# Antibody Fv variants against NifW

The target was the nitrogenase-stabilizing/protective protein NifW from Rhodospirillum centenum. Its site comprised helical surfaces and a short loop, with hydrophobic side chains among arginines and glutamates.

Target sequence: MRLIDTLMRLSAAEEFFEVLAVPYDPAVLRVARLHILRRMGERLSGTDLAALPDGAVRALARSALEAAYAEFTRTRPIDARVFQVLKTARHPRGRSFVPLSSLRR

Starting Fv: VH: QVQLQESGPGLVKPSQTLSLTCSFSGFSGSISIRGFGWIRQPSGKGLEWLAYIDSFDYKDYNPSLKSRLTISKDTSKNQVSLKITSVTAADTAVYFCARVVLAVLRYWGQGTLVTVSS VL: DIQMTQSTSSLSASVGDRVTITCRASQRIGNDLAWYQQKPGKAVKLLIYYNKNLASGVPSRFSGSGSGTDYTLTISSLQQEDFATYFCQQFDDDPTTFGQGTKLEIK

Here is the predicted structure of the unmutated complex.
């Protein structure tokens, strides 16, 4: 089965991380799983993955997932301030909270 | 081609529990690895999202209805179910299931009408 | 909750016309917007996802555009089969919400 067919069947955030062999903190997924999937989907939406060989699909999907995950994990110790900046850059008037930033410290 | 088919009781009396099922065909592998959502549309009105379930049994509900909603999967029957307790006339609608892929409602069923009436 | 508003509930047009359908969000939603087509007795069809990406099997006469709070679905040359109701949806914040729909009718 082609990799794109496998990816199109997945639904849980954990499955994408596992299939693409991307490490993750389960505590981050508990609060950000849907946001991560939205950003991954957006990053891939401009590319016709079905037209690409499996190696290219894996590289692009892995990169998209890593970038989406990094939006919620690569922060300085001041979590509330960094979280506000990430949310503002995505939604200038929106807010969310990442309670798991303490695990990265 | 992926096919989704909703099944429901057609008519339900007020205060009862409405039970809906979504059967899934035209796919390889288990329904347990797939994500599904439920959406409803009252007559002549817009669409209202109800619930979502993923392959790891993560569930998300419309907050305005959460206390009355239960979504579940039955892997032995290859079905997704939605229950709505304590129904009223406001719950009269066409109910749709949809398959969710990377946060998008990718494939929808044809819908099933449920009428809540004495 | 993010409110999605389609200010036009009904729109009349002829085959061959260029048609635009608008949708406004109560706050910025980036590209987390989809467009759907609904015909009586048929499954709802995804047309556009992430604001501007055409879903598989959807004719190229359909396109999505917009940013901030204002979004547009365009049909460049209306065909007989395009008479339907069109909904926008934001999926940027929970709960996901839909516009009330715009019915496209034969003039």
């Amino acid at each position: 089965m082609r990799l794109i067919d496998t990816l199109m069947r997945l639904s849980a955030a954990e499955e994408f991380f596992e299939v693409l062999a991307v490490p993750y903190d389960p505590a981050v997924l508990r609060v950000a799983r849907l946001h991560i999937l939205r950003r991954m989907g957006e990053r891939l939406s401009g590319t016709d993955l079905a037209a690409l060989p499996d190696g290219a699909v894996r590289a692009l999907a892995r990169s998209a997932l890593e970038a989406a995950y990094a939006e919620f994990t690569r922060t300085r110790p001041i979590d509330a301030r960094v979280f506000q900046v990430l949310k503002t850059a995505r939604h200038p008037r929106g807010r969310s909270f990442v309670p798991l930033s303490s695990l990265r410290r | 081609q992926v096919q989704l088919q909703e099944s429901g009781p057609g008519l339900v009396k007020p205060s009862q529990t409405l039970s809906l099922t979504c059967s899934f065909s035209g796919f390889s592998g288990s329904i347990s690895i797939r994500g599904f959502g439920w959406i409803r549309q009252p007559s002549g009105k817009g669409l209202e999202w109800l619930a979502y379930i993923d392959s790891f049994d993560y569930k998300d509900y419309n907050p305005s209805l959460k206390s009355r909603l239960t979504i579940s999967k039955d892997t032995s029957k290859n079905q997704v179910s939605l229950k709505i307790t304590s129904v009223t006339a406001a719950d009269t609608a066409v109910y749709f299931c949809a398959r969710v892929v990377l946060a998008v409602l990718r494939y929808w069923g044809q819908g099933t009408l449920v009428t809540v009436s004495s | 909750d993010i409110q999605m508003t389609q200010s036009t509930s009904s729109l009349s047009a002829s085959v061959g016309d260029r048609v635009t359908i608008t949708c406004r969000a109560s706050q910025r939603i980036g590209n987390d917007l989809a467009w759907y087509q609904q015909k009586p007795g048929k499954a709802v069809k995804l047309l556009i996802y992430y604001n501007k990406n055409l879903a598989s099997g959807v004719p190229s006469r359909f396109s999505g555009s917009g940013s901030g709070t204002d979004y547009t679905l365009t049909i460049s040359s209306l065909q007989q089969e395009d008479f339907a109701t069109y909904f926008c949806q934001q999926f940027d914040d929970d709960p996901t919400t839909f516009g009330q729909g715009t019915k496209l009718e034969i003039k």

All structures and outcomes here were computed predictions, untested by experiment. The prefixes H: and L: mark the binder's heavy and light chains, each numbered sequentially; unprefixed residues belong to NifW.

## 1. H:55, H:58, H:60 and L:92

Changing H:serine 55 to methionine, H:tyrosine 58 to glutamate, H:aspartate 60 to leucine and L:aspartate 92 to leucine greatly worsened predicted binding. H:Ser55 had hydrogen-bonded to Ser11, Ala12 and Glu15, while H:Tyr58 lay against Arg33 and Leu34. Losing that hydroxyl and ring may have mattered, but the candidate could not be placed reliably.

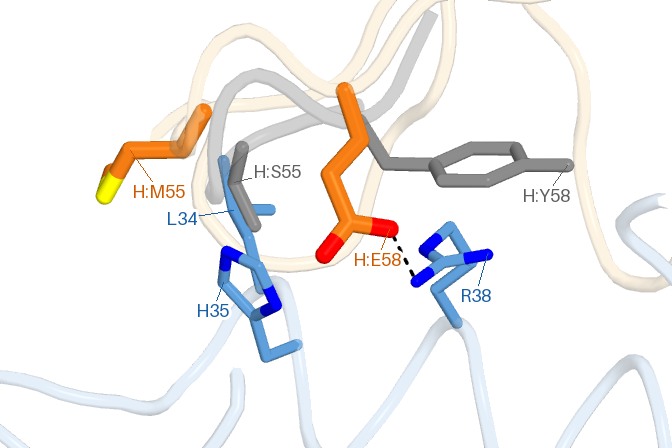
H:tyrosine 58 to glutamate and H:serine 55 to methionine near Leu34, His35 and Arg38, with the old binder overlaid on the new pose (old side chains gray, new orange, target blue). In every panel, a dashed line is a polar contact in that particular model; the description keeps to bonds found in a majority of the models.

## 2. H:28 and H:34

The prediction was that H:serine 28 to tyrosine with H:arginine 34 to aspartate strengthened binding. H:Arg34 had held a positive charge beside Arg9, whereas aspartate formed a salt bridge with it. H:Tyr28 rested on Arg9 in place of serine's hydrogen bond. Relieving repulsion plausibly helped, although neither substitution was tested alone. Both were carried forward.

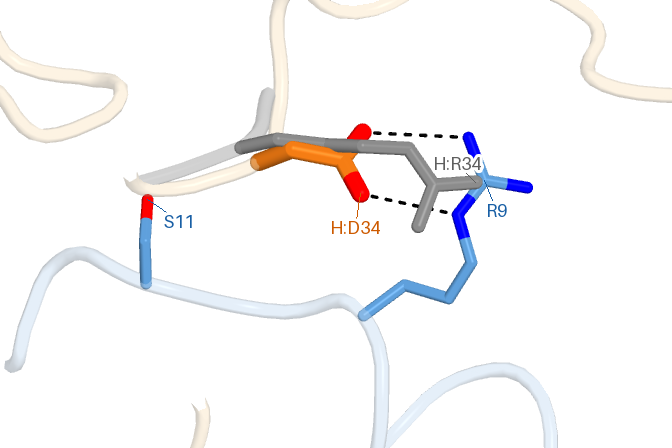
H:arginine 34 to aspartate, with Arg9 and Ser11.

## 3. H:28, H:33, H:55 and H:56

The candidate with H:tyrosine 28 to tryptophan, H:isoleucine 33 to valine, H:serine 55 to valine and H:phenylalanine 56 to arginine looked like a large step backward in predicted binding. Its pose was uncertain. Valine cannot reproduce the hydroxyl bonds from H:Ser55 to Ser11 and Glu15, making that loss one possible cause.

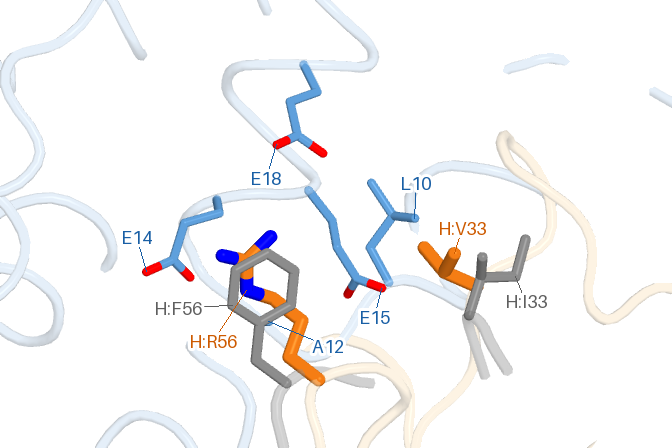
H:isoleucine 33 to valine and H:phenylalanine 56 to arginine near Ala12, Glu15 and Glu18, with the old binder overlaid.

## 4. H:56, H:102 and L:53

Substituting H:phenylalanine 56 to asparagine, H:leucine 102 to asparagine and L:asparagine 53 to tyrosine seemed to diminish modelled affinity sharply, leaving no dependable pose. H:Leu102 had nestled against Phe16, Met40 and Gly41, a nonpolar patch probably ill suited to an amide. L:Asn53 had hydrogen-bonded to Ser45 and the Gly46 backbone.

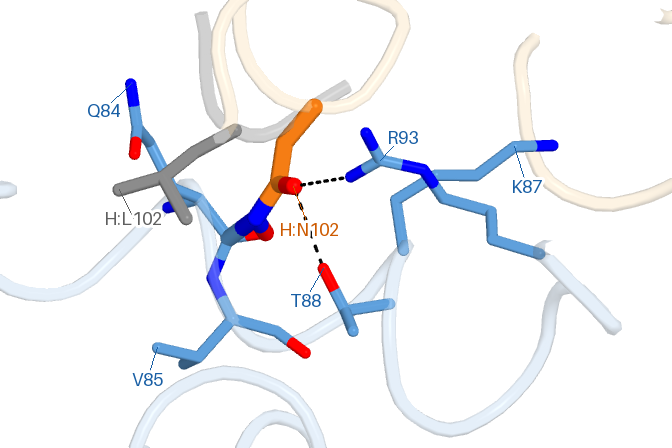
H:leucine 102 to asparagine near Gln84, Val85 and Thr88, with the old binder overlaid.

## 5. H:33 and H:102

Relative to the best design so far, H:isoleucine 33 to glycine with H:leucine 102 to phenylalanine made the predicted interaction weaker. Glycine kept the backbone bonds to Ser11 but lost isoleucine's packing against Arg9 and Glu15. Phenylalanine retained leucine's neighbors and also reached Met8 and Leu44, so wider contact did not guarantee a better design.

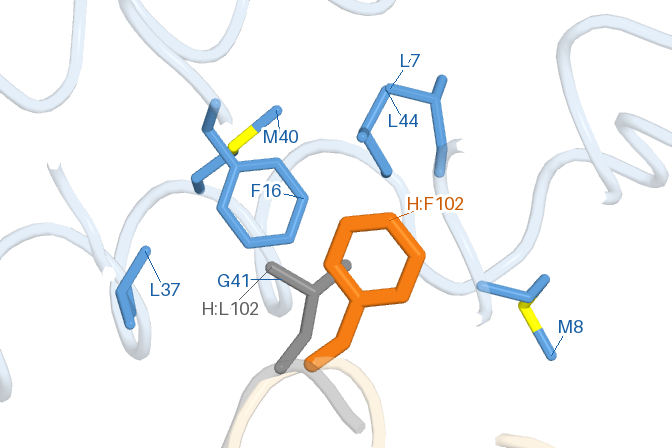
H:leucine 102 to phenylalanine, with Met8, Phe16, Met40 and Leu44.

## 6. H:56 and H:103

The candidate with H:phenylalanine 56 to arginine and H:alanine 103 to methionine was predicted to lose affinity. Arginine traded packing against Glu14 and Glu15 for a salt bridge to Glu18, and methionine extended beyond Arg38 to Leu34 and Leu37. Elsewhere, H:Asp34 lost its bridge to Arg9. Bulk at H:103 may have shifted the fit.

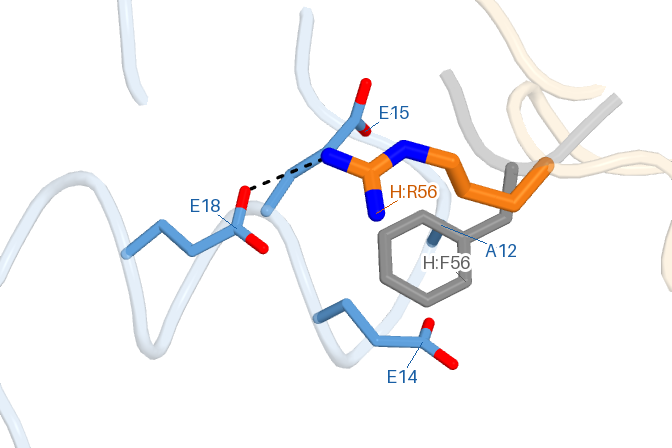
H:phenylalanine 56 to arginine, with Ala12, Glu14, Glu15 and Glu18.

## 7. H:33, H:101 and L:92

Changing H:isoleucine 33 to serine, H:valine 101 to tyrosine and L:aspartate 92 to asparagine left predicted binding about the same. Serine preserved the backbone bonds to Ser11. Where valine had touched only Met8, tyrosine also reached Phe16 and bonded to the Leu7 backbone. Losing the L:92 bond to Arg38 and the H:Leu102 contact with Met40 may have offset this. Candidate 2 remained the best design so far.

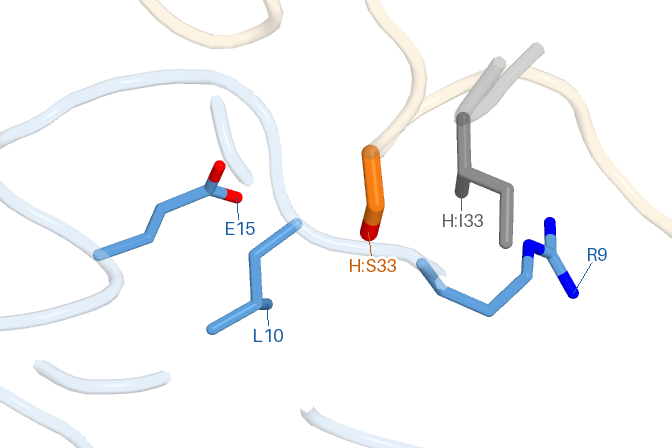
H:isoleucine 33 to serine, with Arg9, Leu10 and Glu15.

## 8. H:52, H:54, H:106 and L:92

The prediction was that H:tyrosine 52 to histidine, H:aspartate 54 to valine, H:arginine 106 to tyrosine and L:aspartate 92 to tryptophan weakened binding severely. H:Asp54 had sat against Ser11 and Ala12 and formed a salt bridge with Arg33, which valine cannot do. Without a trustworthy pose, the cause stayed unresolved.

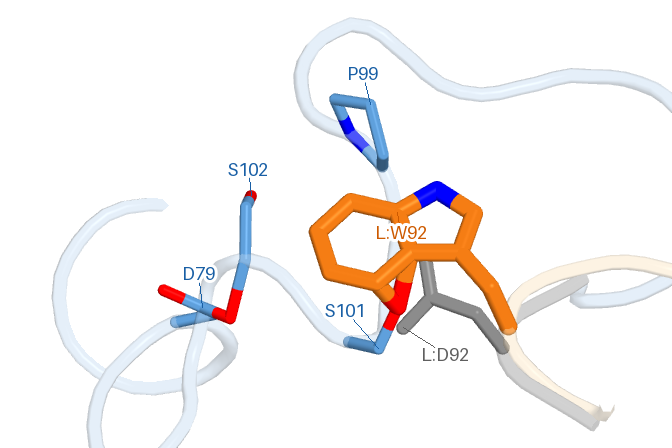
L:aspartate 92 to tryptophan near Asp79, Pro99 and Ser101, with the old binder overlaid.

## 9. H:33, H:34 and H:35

The candidate with H:isoleucine 33 to histidine, H:aspartate 34 to glutamate and H:glycine 35 to leucine looked like a major setback in computed binding. Histidine bonded to Glu15, and glutamate kept the Arg9 salt bridge. Leucine, however, pressed against Ser11 in place of glycine's backbone hydrogen bond, suggesting little room for a side chain there.

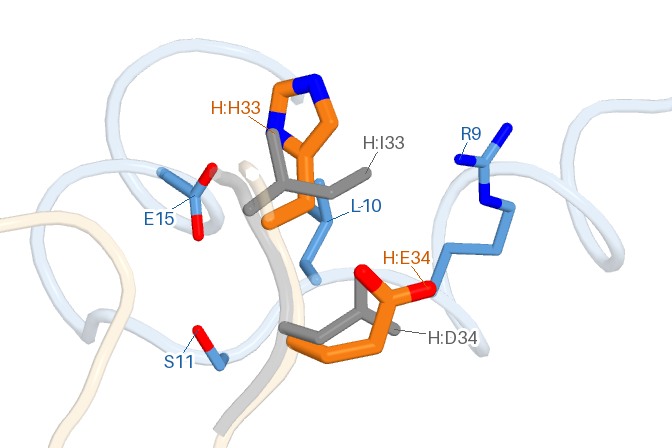
H:isoleucine 33 to histidine and H:aspartate 34 to glutamate near Arg9, Ser11 and Glu15, with the old binder overlaid.

## 10. H:33, H:60, L:50 and L:53

Together, H:isoleucine 33 to glutamine, H:aspartate 60 to threonine, L:tyrosine 50 to histidine and L:asparagine 53 to leucine seemed to diminish predicted affinity greatly. L:Tyr50 had lain along the helix from Arg38 to Ser45, and L:Asn53 had bonded to Ser45. A smaller ring and a nonpolar neighbor may have loosened this grip, though the new contacts were too uncertain to read.

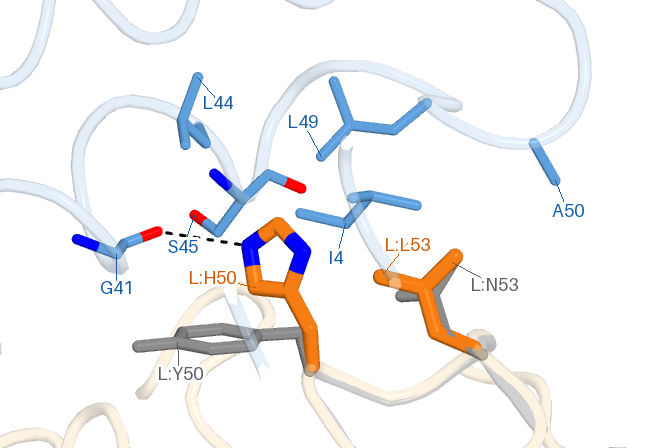
L:tyrosine 50 to histidine and L:asparagine 53 to leucine near Gly41, Leu44 and Ser45, with the old binder overlaid.

## 11. H:33, H:34, L:92 and L:93

Relative to the best design so far, H:isoleucine 33 to serine, H:aspartate 34 to glycine, L:aspartate 92 to asparagine and L:aspartate 93 to serine made the predicted interaction slightly stronger. Backbone bonds from H:33 to Ser11 and L:92 to Arg38 survived, and L:Asp93 had only grazed Arg38. The Arg9 salt bridge disappeared, but H:Arg99 bonded to the Arg9 backbone and H:Phe27 reached Asp5, perhaps compensating. All four substitutions were kept.

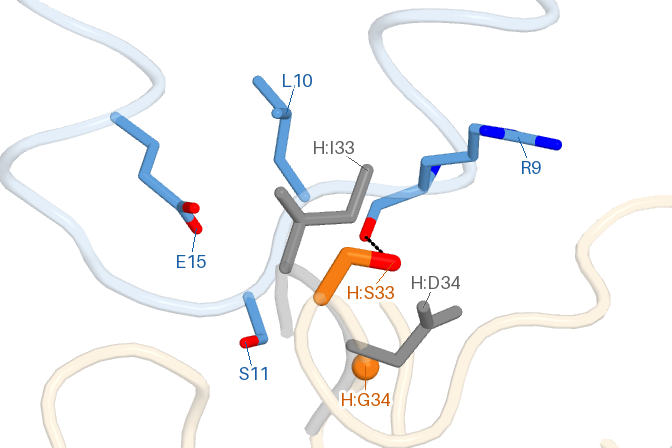
H:isoleucine 33 to serine and H:aspartate 34 to glycine, with Arg9, Ser11 and Glu15.

## 12. H:28, H:102, H:103 and L:53

The candidate with H:tyrosine 28 to serine, H:leucine 102 to phenylalanine, H:alanine 103 to leucine and L:asparagine 53 to lysine was predicted to lose affinity. Serine exchanged Met8 packing for bonds to Arg9, and lysine lost the Ser45 hydrogen bond. Phenylalanine found no new partners, while leucine added Leu34 and Leu37. As in candidates 5 and 6, enlarging this loop may have hurt.

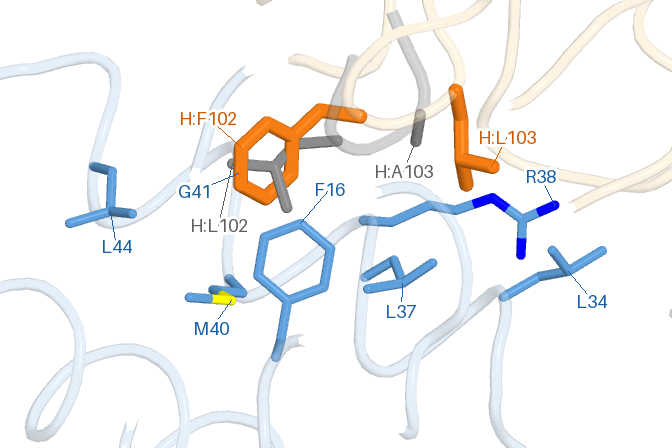
H:leucine 102 to phenylalanine and H:alanine 103 to leucine, with Phe16, Leu34, Arg38 and Met40.

## 13. H:29, H:101 and L:91

Changing H:glycine 29 to serine, H:valine 101 to tyrosine and L:phenylalanine 91 to leucine left modelled binding essentially unchanged. H:29 was peripheral before and after, and L:91 kept its backbone bond to Arg38. Tyrosine again added Leu7 and Phe16 while H:Leu102 lost Met40, possibly an even trade. The candidate was not retained.

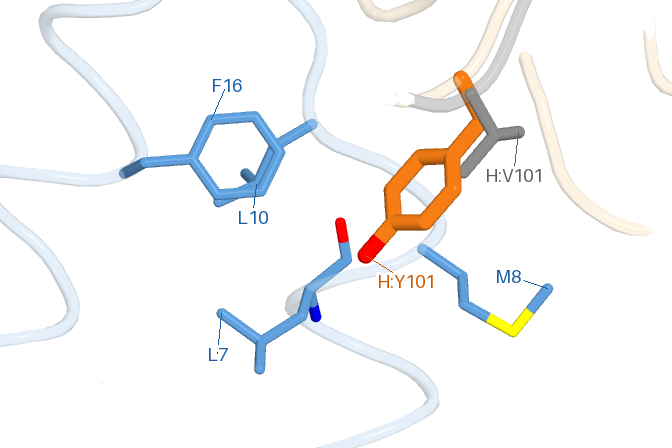
H:valine 101 to tyrosine, with Leu7, Met8, Leu10 and Phe16.

## 14. H:56, H:101 and L:91

The prediction was that H:phenylalanine 56 to arginine, H:valine 101 to tyrosine and L:phenylalanine 91 to leucine strengthened binding slightly. The latter two made the same contacts as in candidate 13. Arginine kept the Ala12 contact and bridged to Glu18, plausibly suiting this acidic stretch better than phenylalanine. Its poorer showing in candidate 6 may therefore have reflected the accompanying H:Met103. All three substitutions were kept.

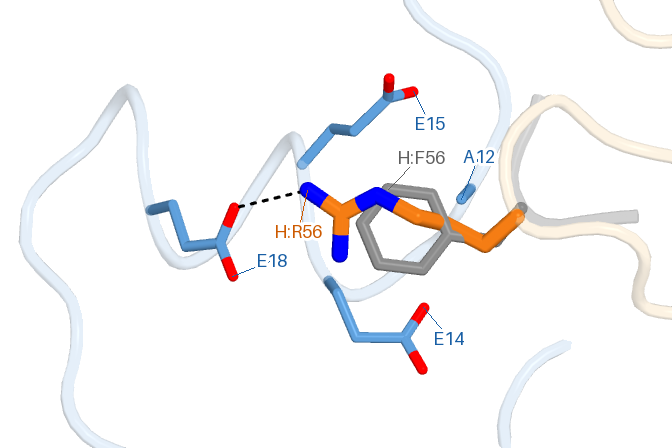
H:phenylalanine 56 to arginine beside Ala12, Glu14, Glu15 and Glu18.

## What the predictions favored

Candidate 14 was the best overall, with far better predicted binding than the start.

Final Fv: VH: QVQLQESGPGLVKPSQTLSLTCSFSGFYGSISSGGFGWIRQPSGKGLEWLAYIDSRDYKDYNPSLKSRLTISKDTSKNQVSLKITSVTAADTAVYFCARVYLAVLRYWGQGTLVTVSS VL: DIQMTQSTSSLSASVGDRVTITCRASQRIGNDLAWYQQKPGKAVKLLIYYNKNLASGVPSRFSGSGSGTDYTLTISSLQQEDFATYFCQQLNSDPTTFGQGTKLEIK

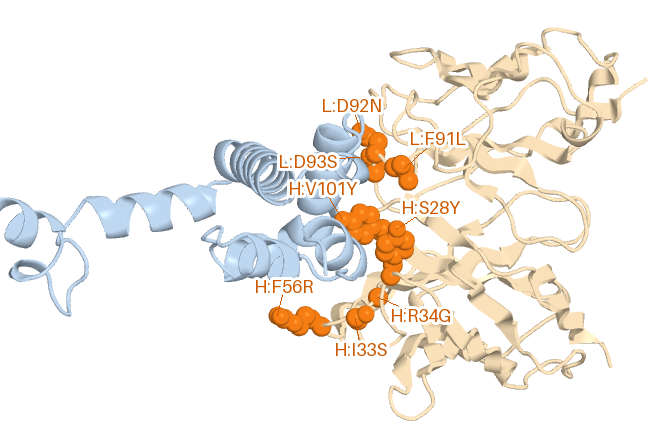
The final complex, with NifW pale blue, the binder pale orange and side chains differing from the start as orange spheres.

The predictions favored small residues around Ser11, notably H:Gly35 and the hydrogen-bonding H:Ser55. They also favored complementary charges: H:Asp54 for Arg33, L:Asp94 for Arg38, L:Asp32 for Arg39 and, tentatively, H:Arg56 for Glu18. Beside Arg9, both aspartate and glycine at H:34 appeared in improved designs, so avoiding arginine may have mattered more than making a salt bridge.

Packing came from H:Tyr28 on Met8, H:Tyr58 on Leu34, the medium-sized H:Leu102 on Phe16 and L:Tyr50 along the helix, with the polar L:Asn53 bonding to Ser45. H:101 accepted valine or tyrosine.

The predictions disfavored candidates that added bulk at H:35, H:102 or H:103, made H:102 polar, or placed nonpolar side chains at H:54 or H:55. Because substitutions always came in groups, each of these preferences remained an inference.